Interviewer: The target is the DUF1917 domain-containing protein from the Rhizobium/Agrobacterium group, with this sequence: MRLWHPTLSKTDFRSGVRDSDEASTGKWIVTIKLPDIGKVWEEIEDAAVEGRLAAVKKSTLLMRQKIGHDLVCIYCARSDQETVADCLAVLRDLGVEGDLFYKSDRATDENRDDHLYRSSDFEVVMKLGC

The starting minibinder is: SNREEEVGLSRLFRKLTPAQLVRVLQSISERIRSLPVQTEESRRAQITIQRLIARLRGPSGELSIEEKMAFLLLIEKFFLR

Designer: All structures and binding outcomes here are computed predictions, not assay measurements.

Interviewer: How does the first step, R31F+L72D, fare?

Designer: It scores far below the starting design, which stays. F31 lies against target R14 and R18 but gives up arginine's salt bridge to target D109. D72 still touches target P6 and pairs with R2, where leucine packed against both, while binder E6 and L73 lose their contacts with that arginine. Either substitution could be responsible.

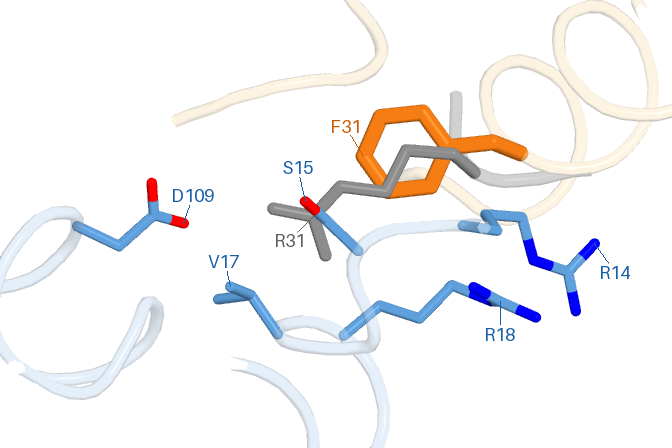
R31F beside target R14, S15, V17, R18 and D109, with the old side chain gray, the new one orange and target residues blue. The close-ups each come from a single predicted structure, whose polar contacts are dashed; only those that persist from model to model count as bonds in the text.

Interviewer: What about S27D+E76K?

Designer: The pair scores far below the start, and the binder cannot be placed reliably. Binder S27 only grazes the target, but E76 hydrogen-bonds to the backbone of target L3 and W4. Lysine cannot accept such bonds, a plausible cause, though S27D may contribute.

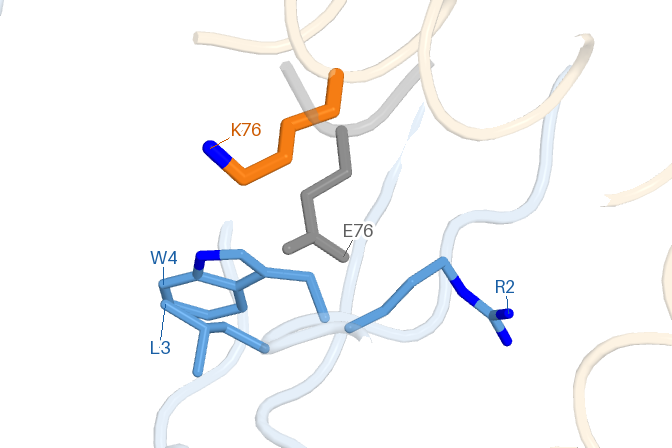
E76K with target R2, L3 and W4.

Interviewer: And E30Y+F79M?

Designer: It scores about level with the start and is not kept. Y30 rests against target R14, which glutamate hardly reached. M79 keeps phenylalanine's contact with target F13, loses L8 and adds a backbone hydrogen bond to target S15. The gains and losses may cancel.

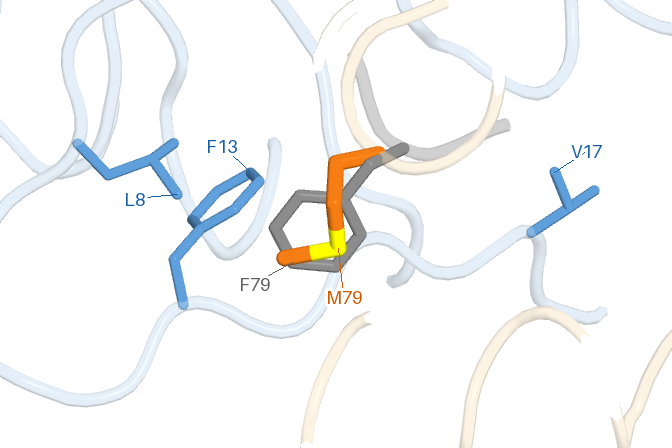
F79M with target L8, F13 and V17.

Interviewer: What does I75A do alone?

Designer: It scores below the start. Isoleucine packs against target P6, whereas alanine only brushes target L8. The proline ring probably needs a longer nonpolar side chain to cover it.

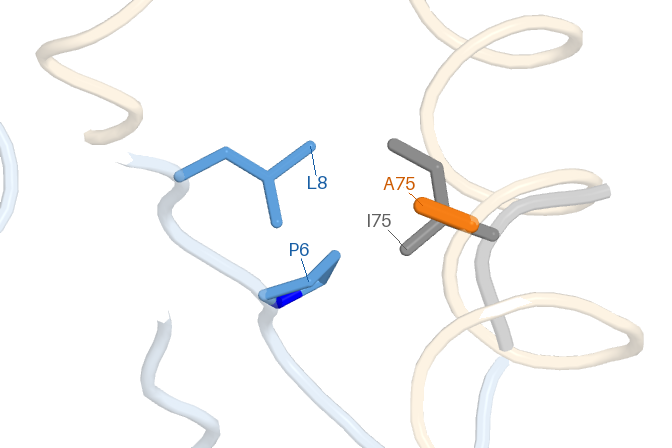
I75A with target P6 and L8.

Interviewer: How about F79L+L80E?

Designer: That scores far below the start, with no dependable binding arrangement. In the start, binder F79 touches target L8 and F13, and binder L80 nestles among target L8, A55, K57 and Y75. Burying a charge there is probably costly, and losing the aromatic ring may add to the cost.

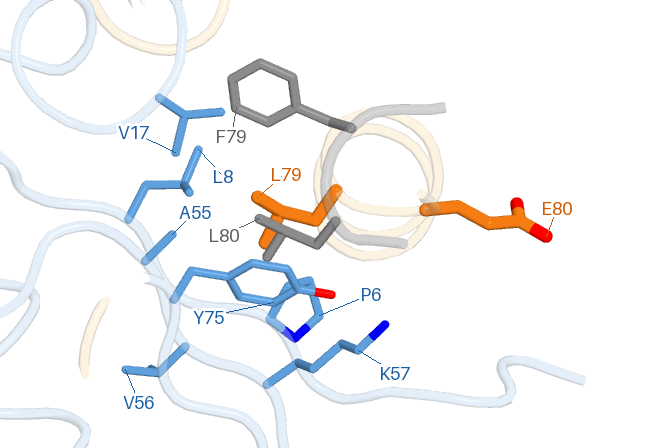
F79L+L80E with target P6, L8, V17, A55, V56, K57 and Y75.

Interviewer: What happens with R3D+R31Q?

Designer: It scores above the start and becomes the best design so far. Binder R3 had no lasting contact, while D3 forms a salt bridge with target R2, and binder E6 shifts from that arginine to target H5. Q31 loses the bridge to target D109 and only skims the loop from S15 to R18. Reversing the charge near target R2 may help, but this step cannot separate the substitutions.

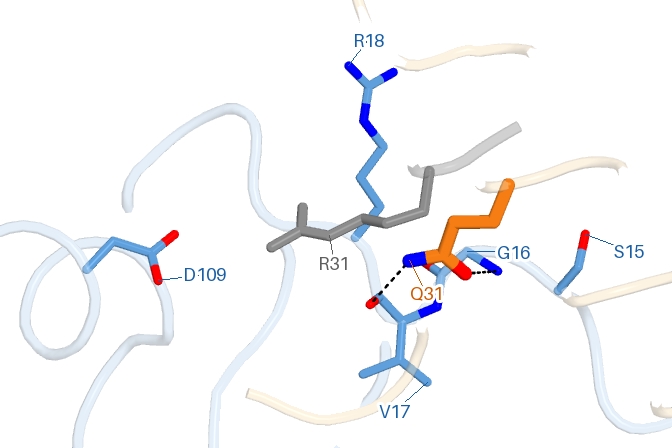
R31Q with target S15, G16, V17, R18 and D109.

Interviewer: And L72V+R81M on top of that?

Designer: This scores far below the best design so far. V72 retains leucine's contacts with target R2 and P6. M81 finds packing around target S15, V17 and D105, but loses arginine's salt bridge to D109 and backbone hydrogen bond to Y75. Binder D3 and E6 also release target R2 and H5. The new packing apparently cannot replace these polar links.

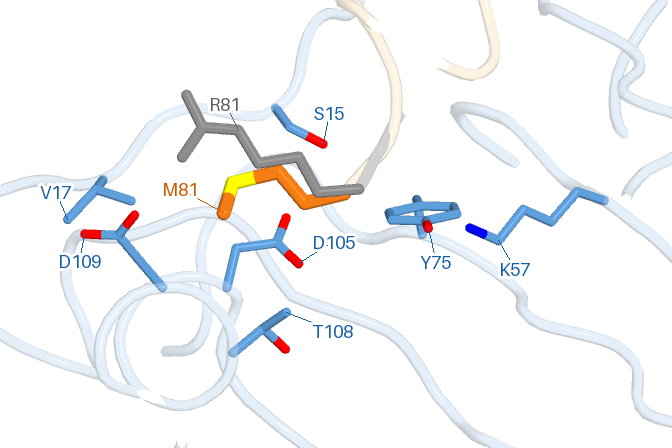
R81M with target S15, V17, K57, Y75, D105, T108 and D109.

Interviewer: Where does E76L+L80S land?

Designer: It scores far below, and no trustworthy complex emerges. Leucine cannot reproduce glutamate's hydrogen bonds to the target's L3 and W4 backbone, and serine offers little to replace L80 against target L8, A55 and Y75. Either loss might suffice.

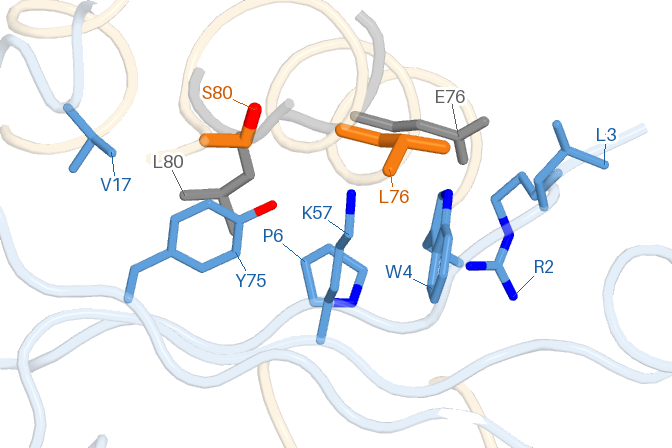
E76L+L80S laid onto the earlier design's pose, with target R2, L3, W4, P6, V17, K57 and Y75.

Interviewer: What about K15S+S27N?

Designer: The pair scores above the best design so far, and both carry forward. Binder S15 touches target V49, as lysine did. N27 hydrogen-bonds to target D12, where serine only grazed F13. Binder R23 also pairs with D12, and Q31 bonds to target S15, although binder D3 and E6 let go of target R2 and H5. A better polar fit to the loop around D12 may explain the gain, but neither substitution is tested alone.

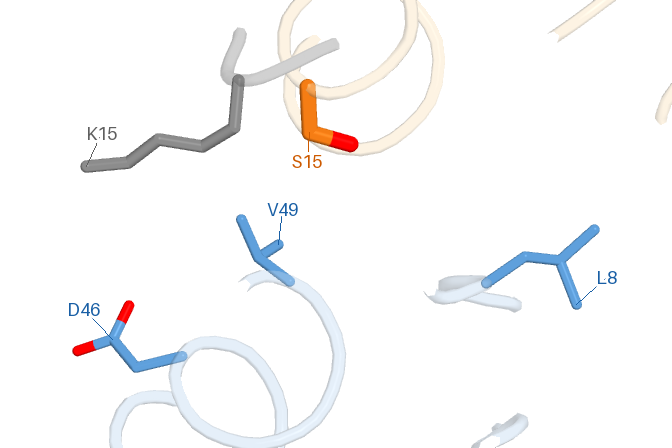
K15S with target L8, D46 and V49.

Interviewer: How does R23L+E76I compare?

Designer: It scores far below the new best. L23 loses the salt bridge to target D12, and the hydrogen bonds from binder N27 and Q31 go too. I76 sits against target R2, W4 and P6 without glutamate's bonds to the backbone. Losing polar anchors at separate sites probably outweighs that packing.

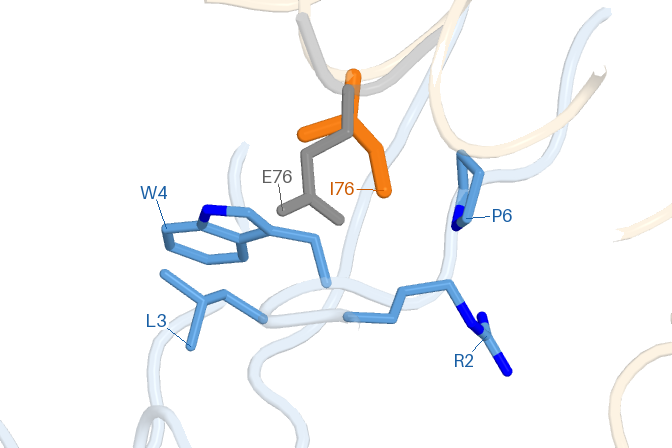
E76I with target R2, L3, W4 and P6.

Interviewer: And R11T+E76I?

Designer: That also scores far below, leaving the binder's placement uncertain. Besides removing the E76 carboxylate, it takes away the arginine that bridges to E45 and D46 on a target helix. Short, neutral threonine is unlikely to serve that acidic patch, though its share of the drop is unknown.

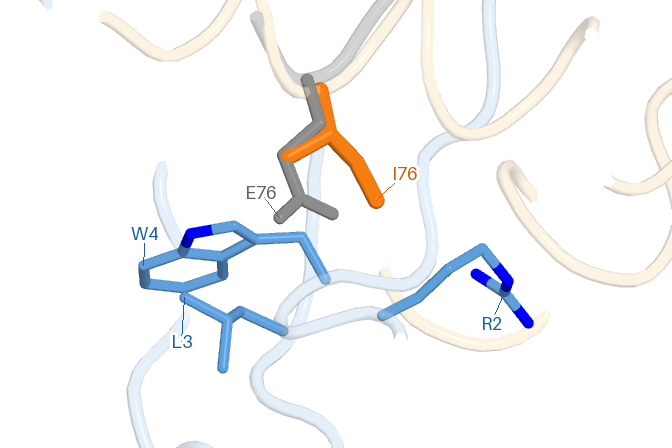
E76I laid onto the earlier design's pose, with target R2, L3 and W4.

Interviewer: What comes of Q31R, which restores the starting residue?

Designer: It scores above the best design so far and is kept. Glutamine hydrogen-bonded to target S15; arginine lies along target S15 and G16 and regains the salt bridge to D109. Its reach and charge seem to suit this spot, suggesting that R3D+R31Q gained despite the glutamine.

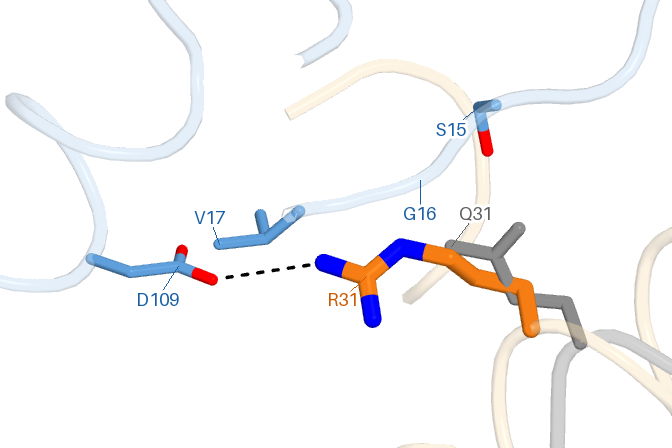
Q31R with target S15, G16, V17 and D109.

Interviewer: What does L12S do?

Designer: It scores about the same, so leucine stays. Serine exchanges packing against target L8 for a hydrogen bond to its backbone, while binder E6 and L9 lose contact with target R2 and H5. The new bond may offset those losses.

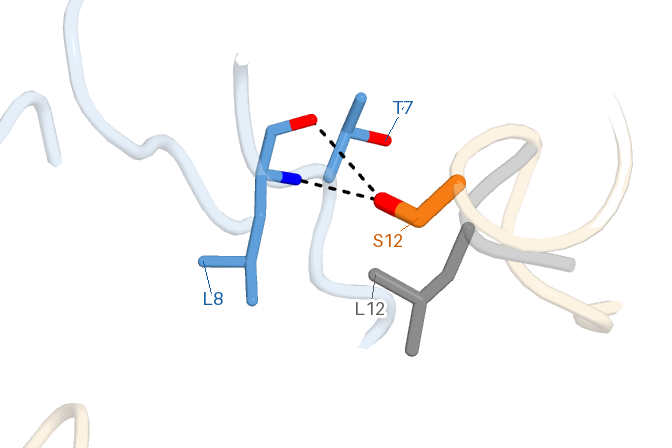
L12S with target T7 and L8.

Interviewer: And L80W?

Designer: Tryptophan scores far below leucine. It still contacts target L8, A55, K57 and Y75 and adds P6, but loses F13 and the backbone hydrogen bond to K57. Binder R31 also parts from target D109. The larger ring probably fits only by disturbing its neighbors, so being hydrophobic seems not to be enough.

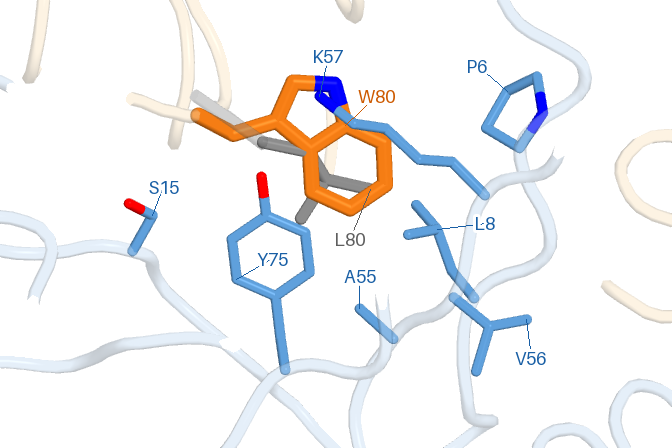
L80W with target P6, L8, S15, A55, V56, K57 and Y75.

Interviewer: How does N27T+E30R fare?

Designer: It scores far below the best design so far. In that design, N27 hydrogen-bonds to target D12 and the F13 backbone, and E30 pairs with target R14. T27 merely brushes target S15, R30 puts a positive charge beside R14, and binder R23 loses its bridge to D12. Repulsion and lost hydrogen bonds could both contribute.

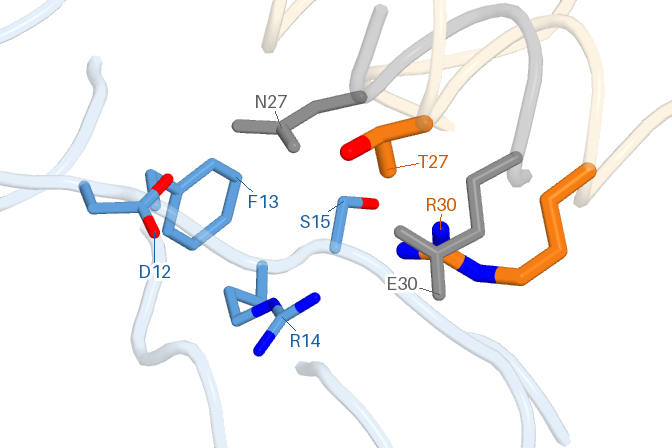
N27T+E30R with target D12, F13, R14 and S15.

Interviewer: What about Q20G+L80Q?

Designer: The variant scores far below, without a well-defined position on the target. Binder Q20 scarcely meets target K10, but glycine could loosen its helix. Q80 brings a polar amide to the largely nonpolar site leucine fills, a likely mismatch.

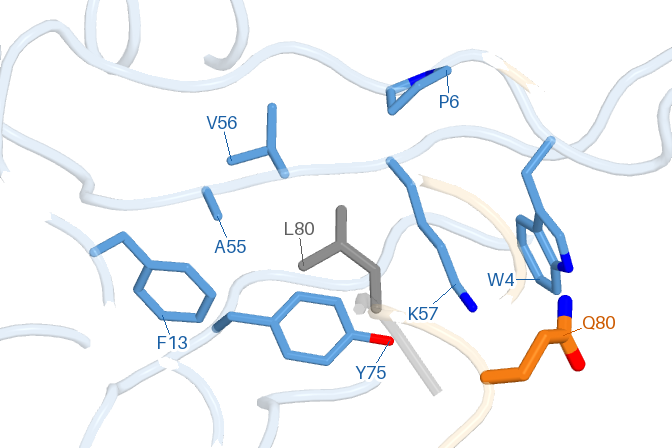
L80Q laid onto the earlier design's pose, with target W4, P6, F13, A55, V56, K57 and Y75.

Interviewer: And L9F+E76A?

Designer: It scores below the best design so far. F9 does not maintain leucine's contact with target H5. A76 touches target W4 but cannot bond to the L3 and W4 backbone, and binder E6 and S10 lose hydrogen bonds to target R2 and P6. The contacts do not explain why this drop is smaller than with the other E76 variants.

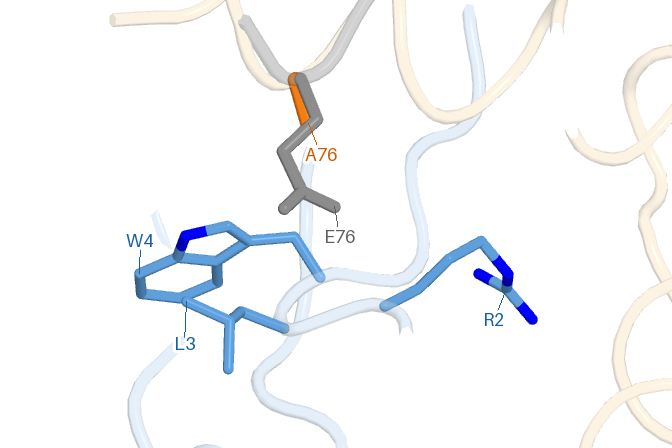
E76A with target R2, L3 and W4.

Interviewer: Which design ranks highest overall?

Designer: The one carrying R3D+K15S+S27N, with R31 restored. It scores far above the start, and its interface is predicted with confidence: SNDEEEVGLSRLFRSLTPAQLVRVLQNISERIRSLPVQTEESRRAQITIQRLIARLRGPSGELSIEEKMAFLLLIEKFFLR

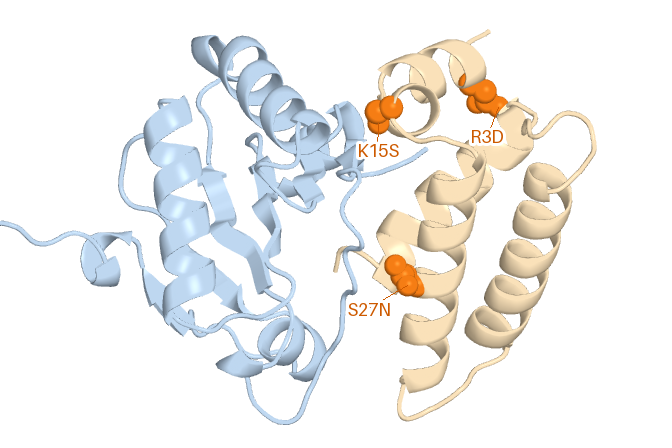
The whole final complex, with the target pale blue, the binder pale orange and side chains that differ from the start as orange spheres.

Interviewer: So what does this target want from a binder?

Designer: The predictions favor well-fitted nonpolar side chains: binder L80 among target L8, F13, A55, K57 and Y75, binder I75 over target P6, and a large hydrophobic residue at 79 against target F13. They also favor glutamate at 76, bonding to the target's L3 and W4 backbone. Every variant lacking it scores lower, though each carries a second substitution.

Around these, they favor matching charges and hydrogen bonds: binder R31 and R81 with target D109, R11 with target E45 and D46, R23 and N27 with target D12, and E30 with target R14. Of those, only R31 is tested alone. Binder D3 and S15 come from favorable pairs, so their own value is uncertain, and position 12 tolerates serine.

The predictions argue against polar, charged or oversized residues at 80, shrinking 75 to alanine, removing the carboxylate at 76, and trading salt bridges to target D12 or D109 for nonpolar side chains. A positive charge at 30, facing target R14, is probably best avoided too.